User: Which surface of the target, a DinB family protein from Persicobacter, does this nanobody cover?

Target: MKALFEDIFQYHLQFNEMIGQQLKENNLLQGQEMQLYCHLLNAHQIWNARILHQAATPLHQLLDIDACFALNEQNHRETQEILAQRNLEQTIIYDNSTGDLFHHSLREILFHISNHHTHHRGQIAFMLRQQNVQPLPTDYIFYKRAQQSA

Starting nanobody: QVQLQQSGGGLVQAGGSLRLSCAASGRLFSGAIIGWFRQAPGKEREFVGGIKVSRGKTTYADSVRGRFTISRDDAKATVYLQMNSLKPEDTAVYYCATIEEPGVPILGEDGAIWGQGTQVTVSS

Modelled complex:
């Protein structure tokens, strides 16, 4: 299970960088695409901070593109540290904005983070097509195929 | 610093009830998440239930839902675990836990402040 998550989060690191470069190269740093890009990175940092008992960034903060690249790298390092040192079946207890309380395993939370990245990259890819920018292939299988070519 | 002092527990027949207490000392109680966990001999520690003290909202593991209730007494900075309809499989050492840092909205077992534990034994 840990090895699978390590590989999946390596995929997210690389494909988040690819999408960020595409936004930068096409001068799409002021629109909804950039807002979603910041959001997916902020959401990942918030979960890492919760697990590590550290300060979190605001969910809706706007970052410049270089800060986004740095945050992507930081999120990756922190998640890999969590995977190396924590029991995936440990319970995480948290609340929402209305004060409702939930509990999930670390494994379920890591899956949510991964699924959240995929969800928002899909939205960004759709918006790129609307701007007549051909989105790069973002599916996980393309990451795995590229490993076989290396 | 937060310290957790547990009380209650003991031996009870199946179908019986017990109430465990977890008293917090030191820092702010009102912003905390307090979790209850248990560990049977030869088994891993498992989650039982938790409470967000400021709102009184609770969540429970499926194995105890409907039988166990968590409540609080703000004046005593104490949370309670009311255990009803006890079964032999509820036999374990019970622990309460919290996070030292106030305002953290998540309780991960690593880095938590743990109470000393109390034995609950349910005879058949």
């Amino acid at each position: 299970m840990k090895a699978l998550f390590e590989d999946i989060f390596q995929y997210h690191l690389q494909f988040n960088e690819m999408i960020g470069q595409q936004l930068k190269e096409n001068n799409l740093l002021q629109g909804q695409e950039m807002q979603l890009y910041c959001h997916l990175l902020n959401a990942h940092q918030i979960w890492n901070a919760r697990i590590l008992h550290q300060a979190a960034t605001p969910l809706h903060q706007l970052l410049d593109i270089d800060a986004c690249f740095a945050l992507n790298e930081q999120n990756h390092r922190e998640t890999q540290e969590i995977l190396a040192q924590r029991n995936l079946e440990q319970t995480i207890i948290y609340d929402n904005s209305t004060g409702d309380l939930f509990h999930h395993s670390l494994r379920e939370i890591l899956f949510h983070i991964s699924n959240h990245h995929t969800h928002h990259r899909g939205q960004i890819a759709f918006m790129l097509r609307q701007q007549n920018v051909q989105p790069l292939p973002t599916d996980y299988i393309f990451y795995k195929r590229a490993q076989q070519s290396a | 610093q937060v310290q957790l002092q547990q009380s209650g527990g003991g031996l009870v027949q199946a179908g019986g009830s017990l109430r465990l207490s977890c008293a917090a000392s030191g820092r702010l109680f009102s912003g905390a998440i307090i979790g209850w966990f248990r560990q049977a001999p030869g088994k891993e520690r498992e989650f039982v239930g938790g409470i967000k003290v400021s709102r009184g909202k609770t969540t429970y593991a499926d194995s105890v839902r409907g039988r166990f209730t968590i409540s609080r007494d703000d004046a005593k900075a104490t949370v309670y675990l009311q255990m009803n309809s006890l079964k032999p499989e509820d036999t374990a050492v019970y622990y309460c836990a919290t996070i030292e840092e106030p305002g953290v909205p998540i309780l991960g077992e690593d880095g938590a402040i743990w109470g000393q534990g109390t034995q609950v034994t349910v005879s058949s």

Reply: It covers the target's strands around Ile93, Asp95 and Leu101, plus nearby loop residues His53 and Arg86. The binder's Ile33, Phe37 and Phe47 gather around target Ile93, CDR2 meets target Asp95 and Asp100, and CDR3 reaches the two loop residues. Numbering runs sequentially along each chain, not by an antibody scheme. However plausible, all structures and binding effects here are computed, not measured.

User: Give a verdict on R55W, T58Y and I106L together: tighter, looser, or same binding?

Reply: Far looser, by prediction. In the starting design, our reference, CDR2's Arg55 and Thr58 only graze the target, while CDR3's Ile106 rests on target Ile93. The variant has no reliable pose, so contacts cannot identify the cause.

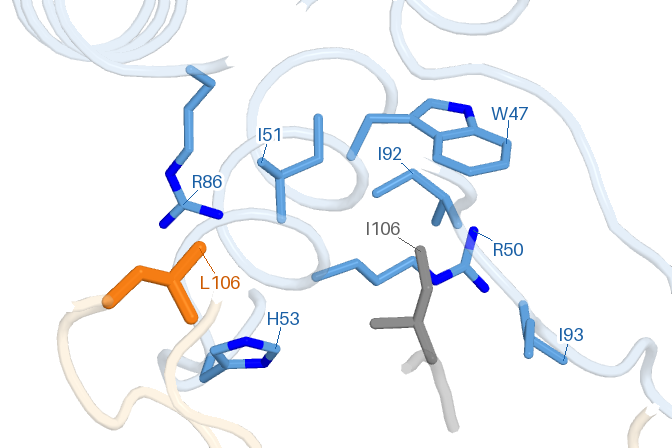
I106L overlaid on the earlier pose near target Ile92 and Ile93, with the old side chain gray, the new orange and target residues blue. Throughout, dashed lines are the polar contacts of just the one model drawn; a bond that most other predictions lack is treated as absent in the text.

User: Should I expect K52R to leave binding intact, or change it?

Reply: Expect a change for the better. Both CDR2 side chains form a salt bridge with target Asp95, but arginine's broader charged group may suit it better. Elsewhere, Arg55 gains contact with target Gly99 and Glu109 hydrogen-bonds to target Gln90 and Thr91, while Lys57 and Ile106 lose packing. This becomes the reference.

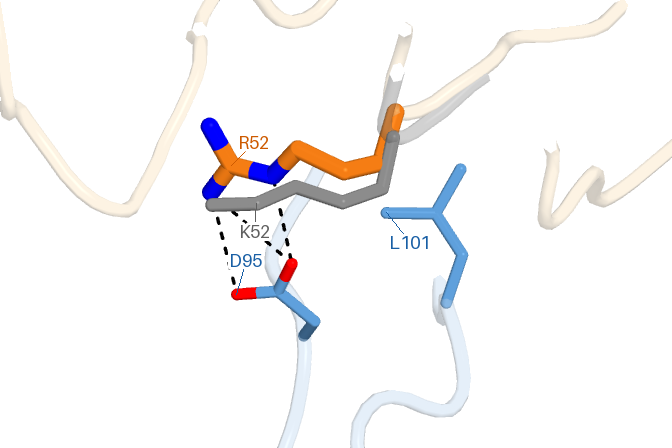
K52R beside target Asp95 and Leu101.

User: Should P105A be considered a gain-of-binding variant?

Reply: No, predicted binding is about the same. CDR3's Pro105 lies against target Arg50, whereas alanine just brushes target Ile93 and Tyr94. Glu109 and Asp110 also lose contacts with target Gln90, apparently at little cost. The reference stays.

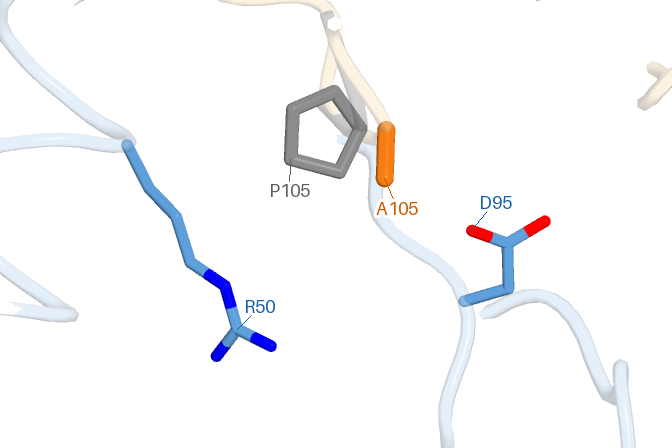
P105A near target Arg50 and Asp95.

User: Would I33N, K57L and G108S strengthen the binder's grip?

Reply: No, the modelled grip weakens greatly, and no dependable pose emerges. In the reference, CDR1's Ile33 sits against target Ile93 and Leu101, Lys57 pairs with target Asp100, and CDR3's Gly108 skims the surface. A polar asparagine may suit that hydrophobic patch poorly, but its effect is not isolated.

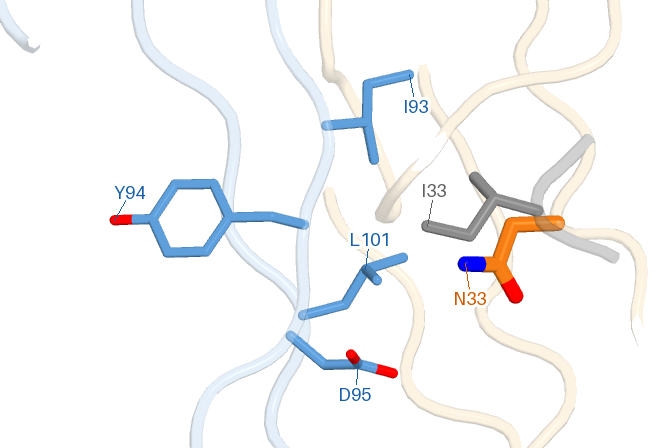
I33N overlaid on the earlier pose near target Ile93 and Leu101.

User: Characterise the effect of K57S, I99D and V104P on binding.

Reply: Favourable: predicted binding improves. Position 57 trades its salt bridge with target Asp100 for a hydrogen bond to the backbone of target Gly99. In CDR3, Asp99 keeps isoleucine's contact with target His53 and adds a hydrogen bond, which a hydrocarbon side chain cannot make. Pro104 retains valine's contact with that histidine and also reaches target Gln54. All three enter the reference, with the credit undivided.

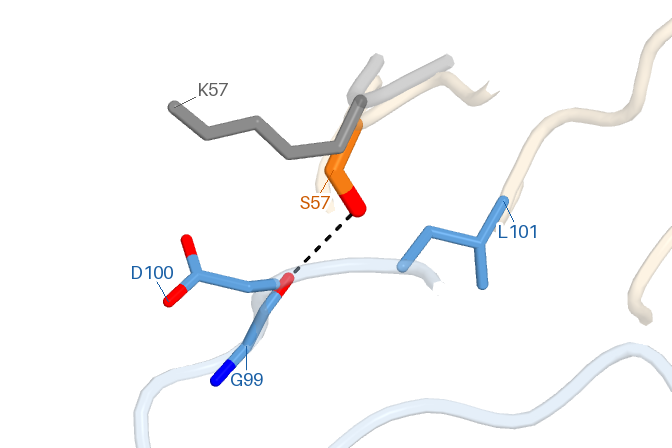
K57S beside target Gly99, Asp100 and Leu101.

User: What is the verdict on I51W, G108K and E109N: tighter, looser, or the same?

Reply: Much looser in the prediction, with no trustworthy pose. In the reference, Ile51 and Gly108 make only glancing contact, while Glu109 hydrogen-bonds to target Gln90 and Thr91. Tryptophan might crowd CDR2, or lysine might push CDR3 off the target strand.

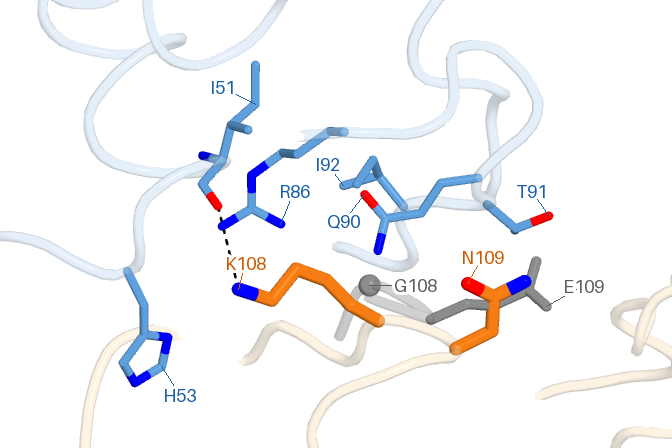
G108K and E109N near target Gln90, Thr91 and Ile92.

User: Should I expect G50P, R55G and P105R to preserve binding, or change it?

Reply: Expect a large change for the worse. The reference's Arg55 hydrogen-bonds to the backbone of target Thr98, Pro105 meets target Asp95, and Gly50 grazes target Leu101. The variant cannot be placed with confidence. Moving glycines and prolines could reshape both loops, though that is conjecture.

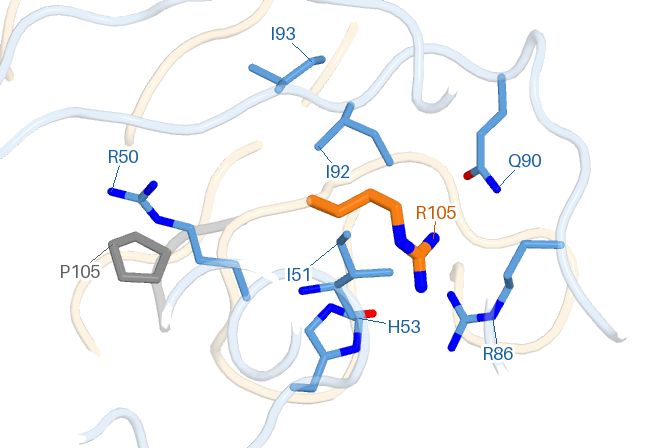
P105R overlaid on the earlier pose near target Arg50, His53 and Arg86.

User: Do E100R, P105A and I106L make a gain-of-binding variant?

Reply: Yes, it is predicted to gain binding. Position 105 leaves target Asp95, with alanine settling against target Arg50 and Tyr94 and hydrogen-bonding through its backbone to target His53. Position 106 shifts from target Arg50, His53 and Ile92 onto target Ile93, taking over a backbone hydrogen bond from Leu107, which now lies against target Arg86 and Ile92. Position 100 makes no lasting contact either way.

P105A alone is neutral in an earlier background, so the benefit may depend on CDR3 reseating as a whole. All three join the reference.

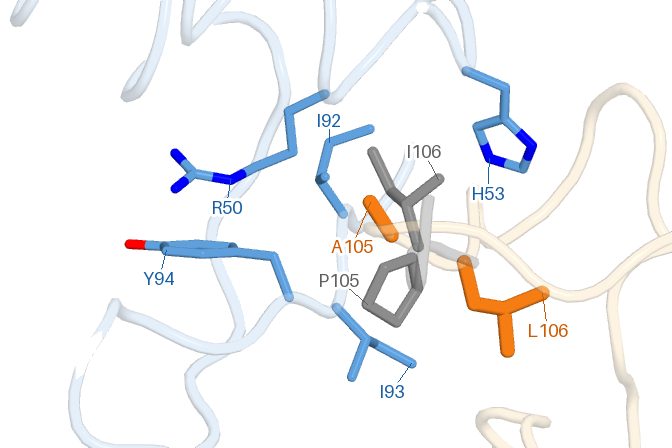
I106L and P105A near target Arg50, His53 and Ile93, with the old binder overlaid on the new pose.

User: Would I51V, R52H and L106N strengthen the grip?

Reply: No, the computed grip weakens. Histidine, shorter than arginine and mostly uncharged, loses the salt bridge to target Asp95. Asn106 gives up target Ile93 and hydrogen-bonds to target His53, while Ala105 loses its contacts. Either disruption could matter. Position 51 remains marginal to the interface.

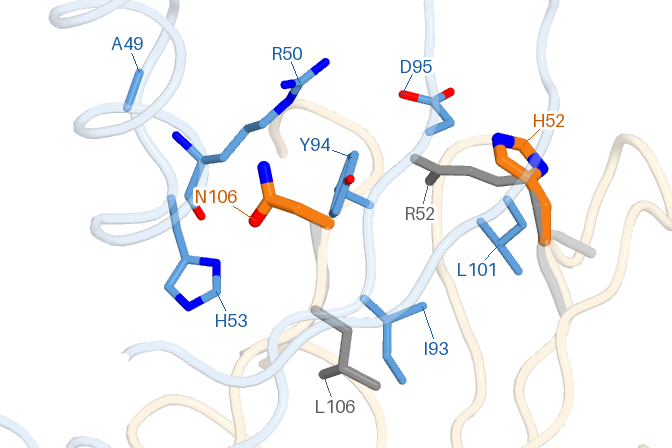
L106N and R52H near target His53, Ile93 and Asp95, with the old binder overlaid on the new pose.

User: Characterise the effect of G35P.

Reply: Unfavourable: predicted binding suffers. CDR1's Gly35 hardly reaches target Ile93, and proline makes fuller contact, but Gly108 loses its backbone hydrogen bond with target Thr91. Proline's rigidity may cost more than the added packing returns.

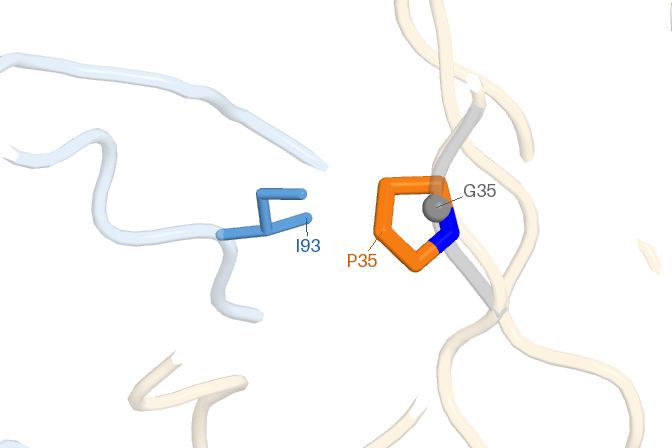
G35P beside target Ile93.

User: Give a verdict on P104E: tighter, looser, or the same?

Reply: Looser, as modelled. Pro104 nestles against target Arg50 and His53, whereas glutamate makes only faint contacts and no salt bridge with that arginine. Gly108's bond to target Thr91 also goes. The ring probably helps shape CDR3.

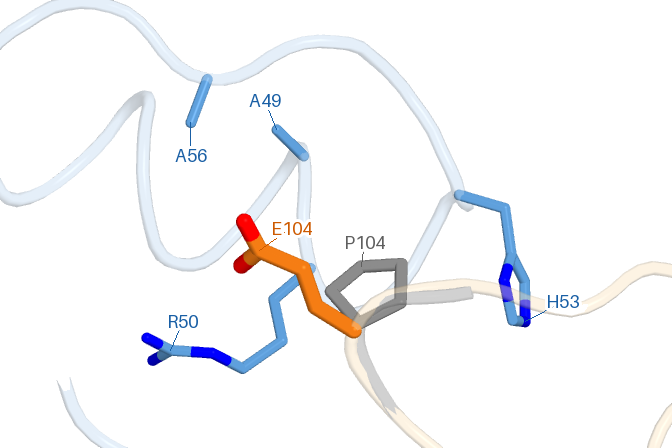
P104E near target Arg50 and His53.

User: Should I expect R52K, S57K and D99S to leave binding intact, or change it?

Reply: Expect it to stay roughly intact. Lys52 keeps the salt bridge to target Asp95, Lys57 swaps the bond to target Gly99 for a bridge to target Asp100, and Ser99 loses the hydrogen bond to target His53. New packing by Ile33 and Phe37 may offset the losses. The reference is unchanged.

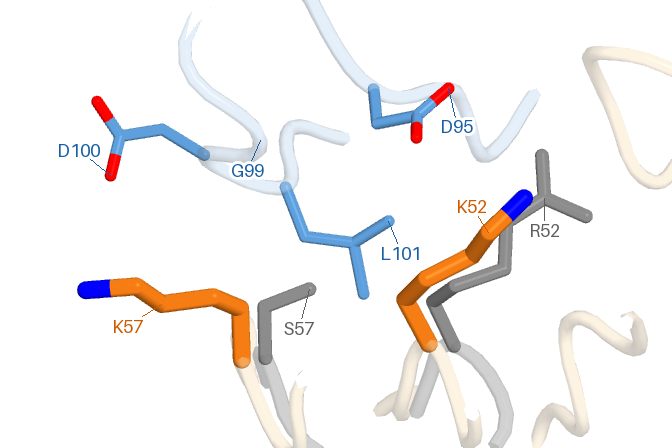
R52K and S57K beside target Asp95 and Asp100.

User: Should R52K with D99A and L106F count as a gain-of-binding variant?

Reply: No, it is predicted to lose binding. Lys52 still pairs with target Asp95, but Ala99, Pro104 and Ala105 all lose their hold on target His53. Phe106 keeps the backbone bond to target Ile93 without leucine's packing. The aromatic ring may fit poorly, though the mutations act together here.

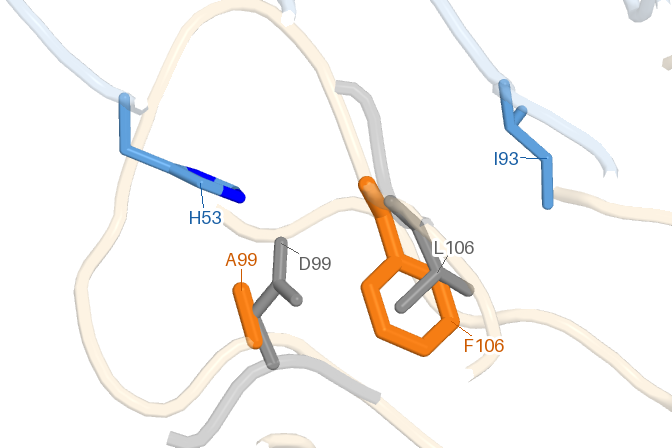
L106F and D99A near target His53 and Ile93.

User: Would I51L, R52A and S57D strengthen the hold on the target?

Reply: No, the predicted hold is far weaker. Ala52 touches target Leu101 but cannot bridge to target Asp95. Asp57 loses serine's bond to target Gly99 and, despite bonding to the backbone of target Leu101, puts negative charge beside target Asp100. Both changes plausibly mismatch this acidic patch. Position 51 still makes little contact.

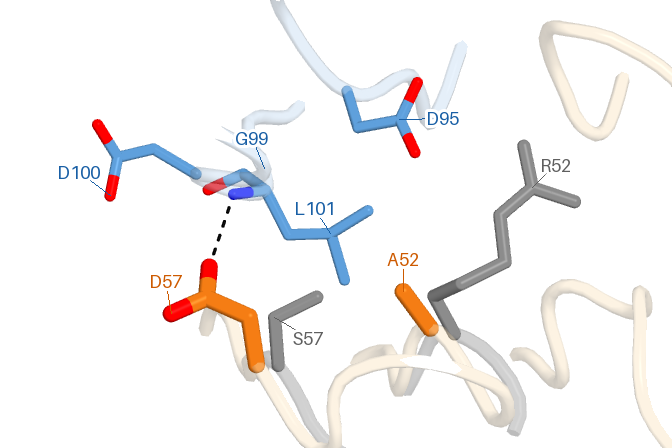
S57D and R52A beside target Asp95, Asp100 and Leu101.

User: Characterise the effect of T58F, A105F and L106I.

Reply: Unfavourable: computed binding declines. Phe105 loses alanine's packing and its bond to target His53, and Pro104 loses its packing too, suggesting that the ring is too bulky. Ile106 moves onto target Arg50, Ile92 and Tyr94, returning the backbone bond with target Ile93 to Leu107. Position 58 only brushes target Leu101 in either form.

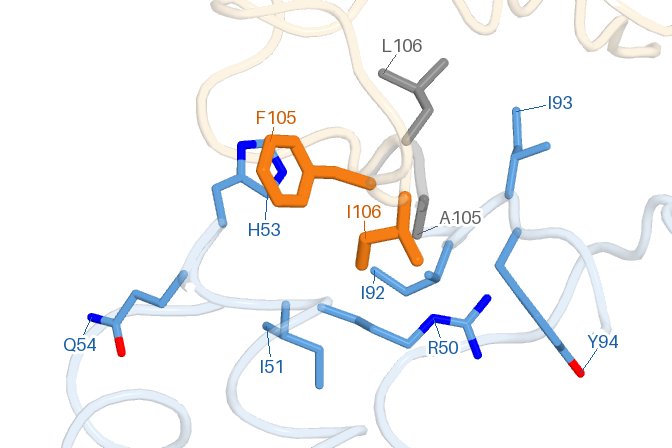
L106I and A105F near target Arg50, His53 and Ile93, with the old binder overlaid on the new pose.

User: Your verdict on T59Y: tighter, looser, or the same?

Reply: Far looser, by prediction. CDR2's Thr59 fits against target Leu101, Phe102 and His103, hydrogen-bonding to the histidine. Tyrosine loses that bond and the contact with target Phe102, while framework Phe47 parts from target Thr91. This single mutation suggests a snug site suited to a small polar side chain.

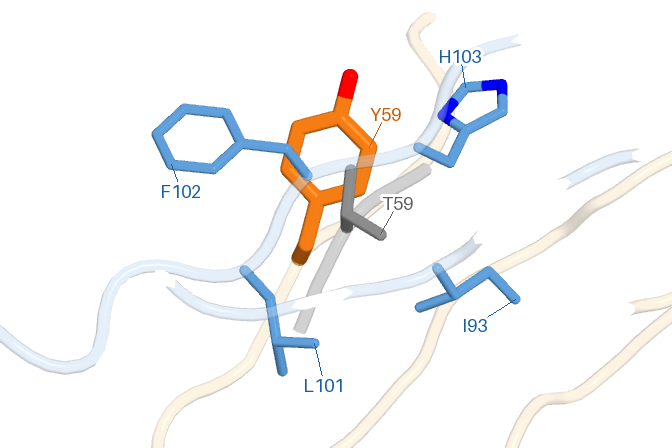
T59Y beside target Leu101, Phe102 and His103.

User: Should I expect G111Q to leave binding intact, or change it?

Reply: Expect it to remain about the same. CDR3's Gly111 has no consistent contact, and glutamine merely skims target Arg86, so the position seems peripheral. The reference stays.

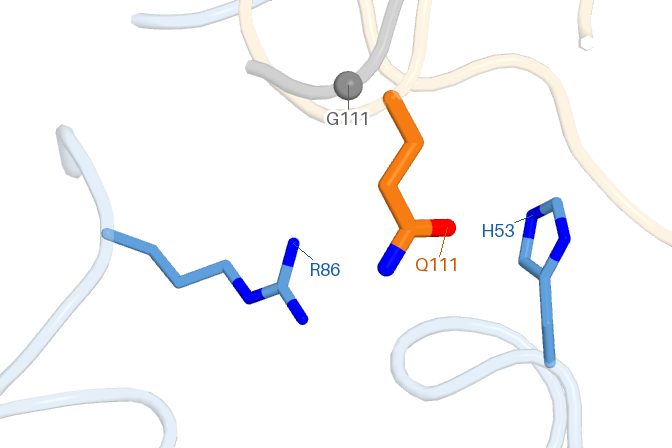
G111Q near target His53 and Arg86.

User: Which design comes out best overall?

Reply: The one carrying K52R, K57S, I99D, E100R, V104P, P105A and I106L. It is predicted to bind far better than the start, with a confidently modelled interface.

Its sequence: QVQLQQSGGGLVQAGGSLRLSCAASGRLFSGAIIGWFRQAPGKEREFVGGIRVSRGSTTYADSVRGRFTISRDDAKATVYLQMNSLKPEDTAVYYCATDREPGPALLGEDGAIWGQGTQVTVSS

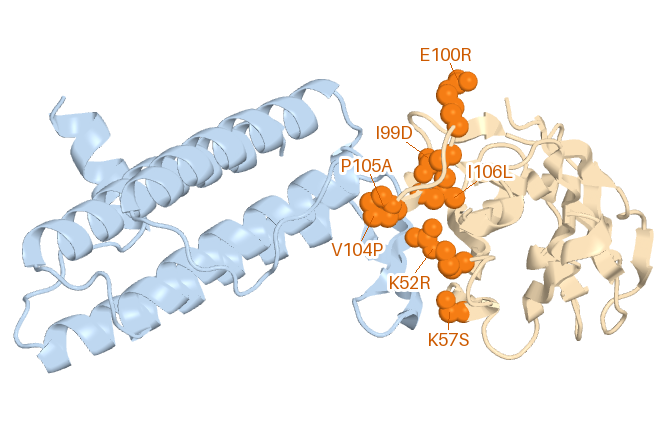
The whole final complex, with the target pale blue, the binder pale orange and side chains that differ from the start as orange spheres.

User: What does this target want from a binder?

Reply: In CDR2, the predictions favour a positive side chain at 52 facing target Asp95, with arginine ahead of lysine when compared alone. They favour compact, hydrogen-bonding Thr59 against target His103, and accept serine or lysine at 57. Around target Ile93, they favour hydrophobic Ile33, Phe47 and Leu106.

In CDR3, they favour rigid Pro104 and small Ala105 against target Arg50 and His53, with the backbones of Leu106 and Gly108 bonding to target Ile93 and Thr91 respectively. Asp99 adds a hydrogen bond to target His53 but appears replaceable.

Single mutations argue against proline at 35, tyrosine at 59 and glutamate at 104. Combined ones argue, less certainly, against losing the charge at 52, placing an acid beside target Asp100, or putting aromatic bulk at 105 or 106.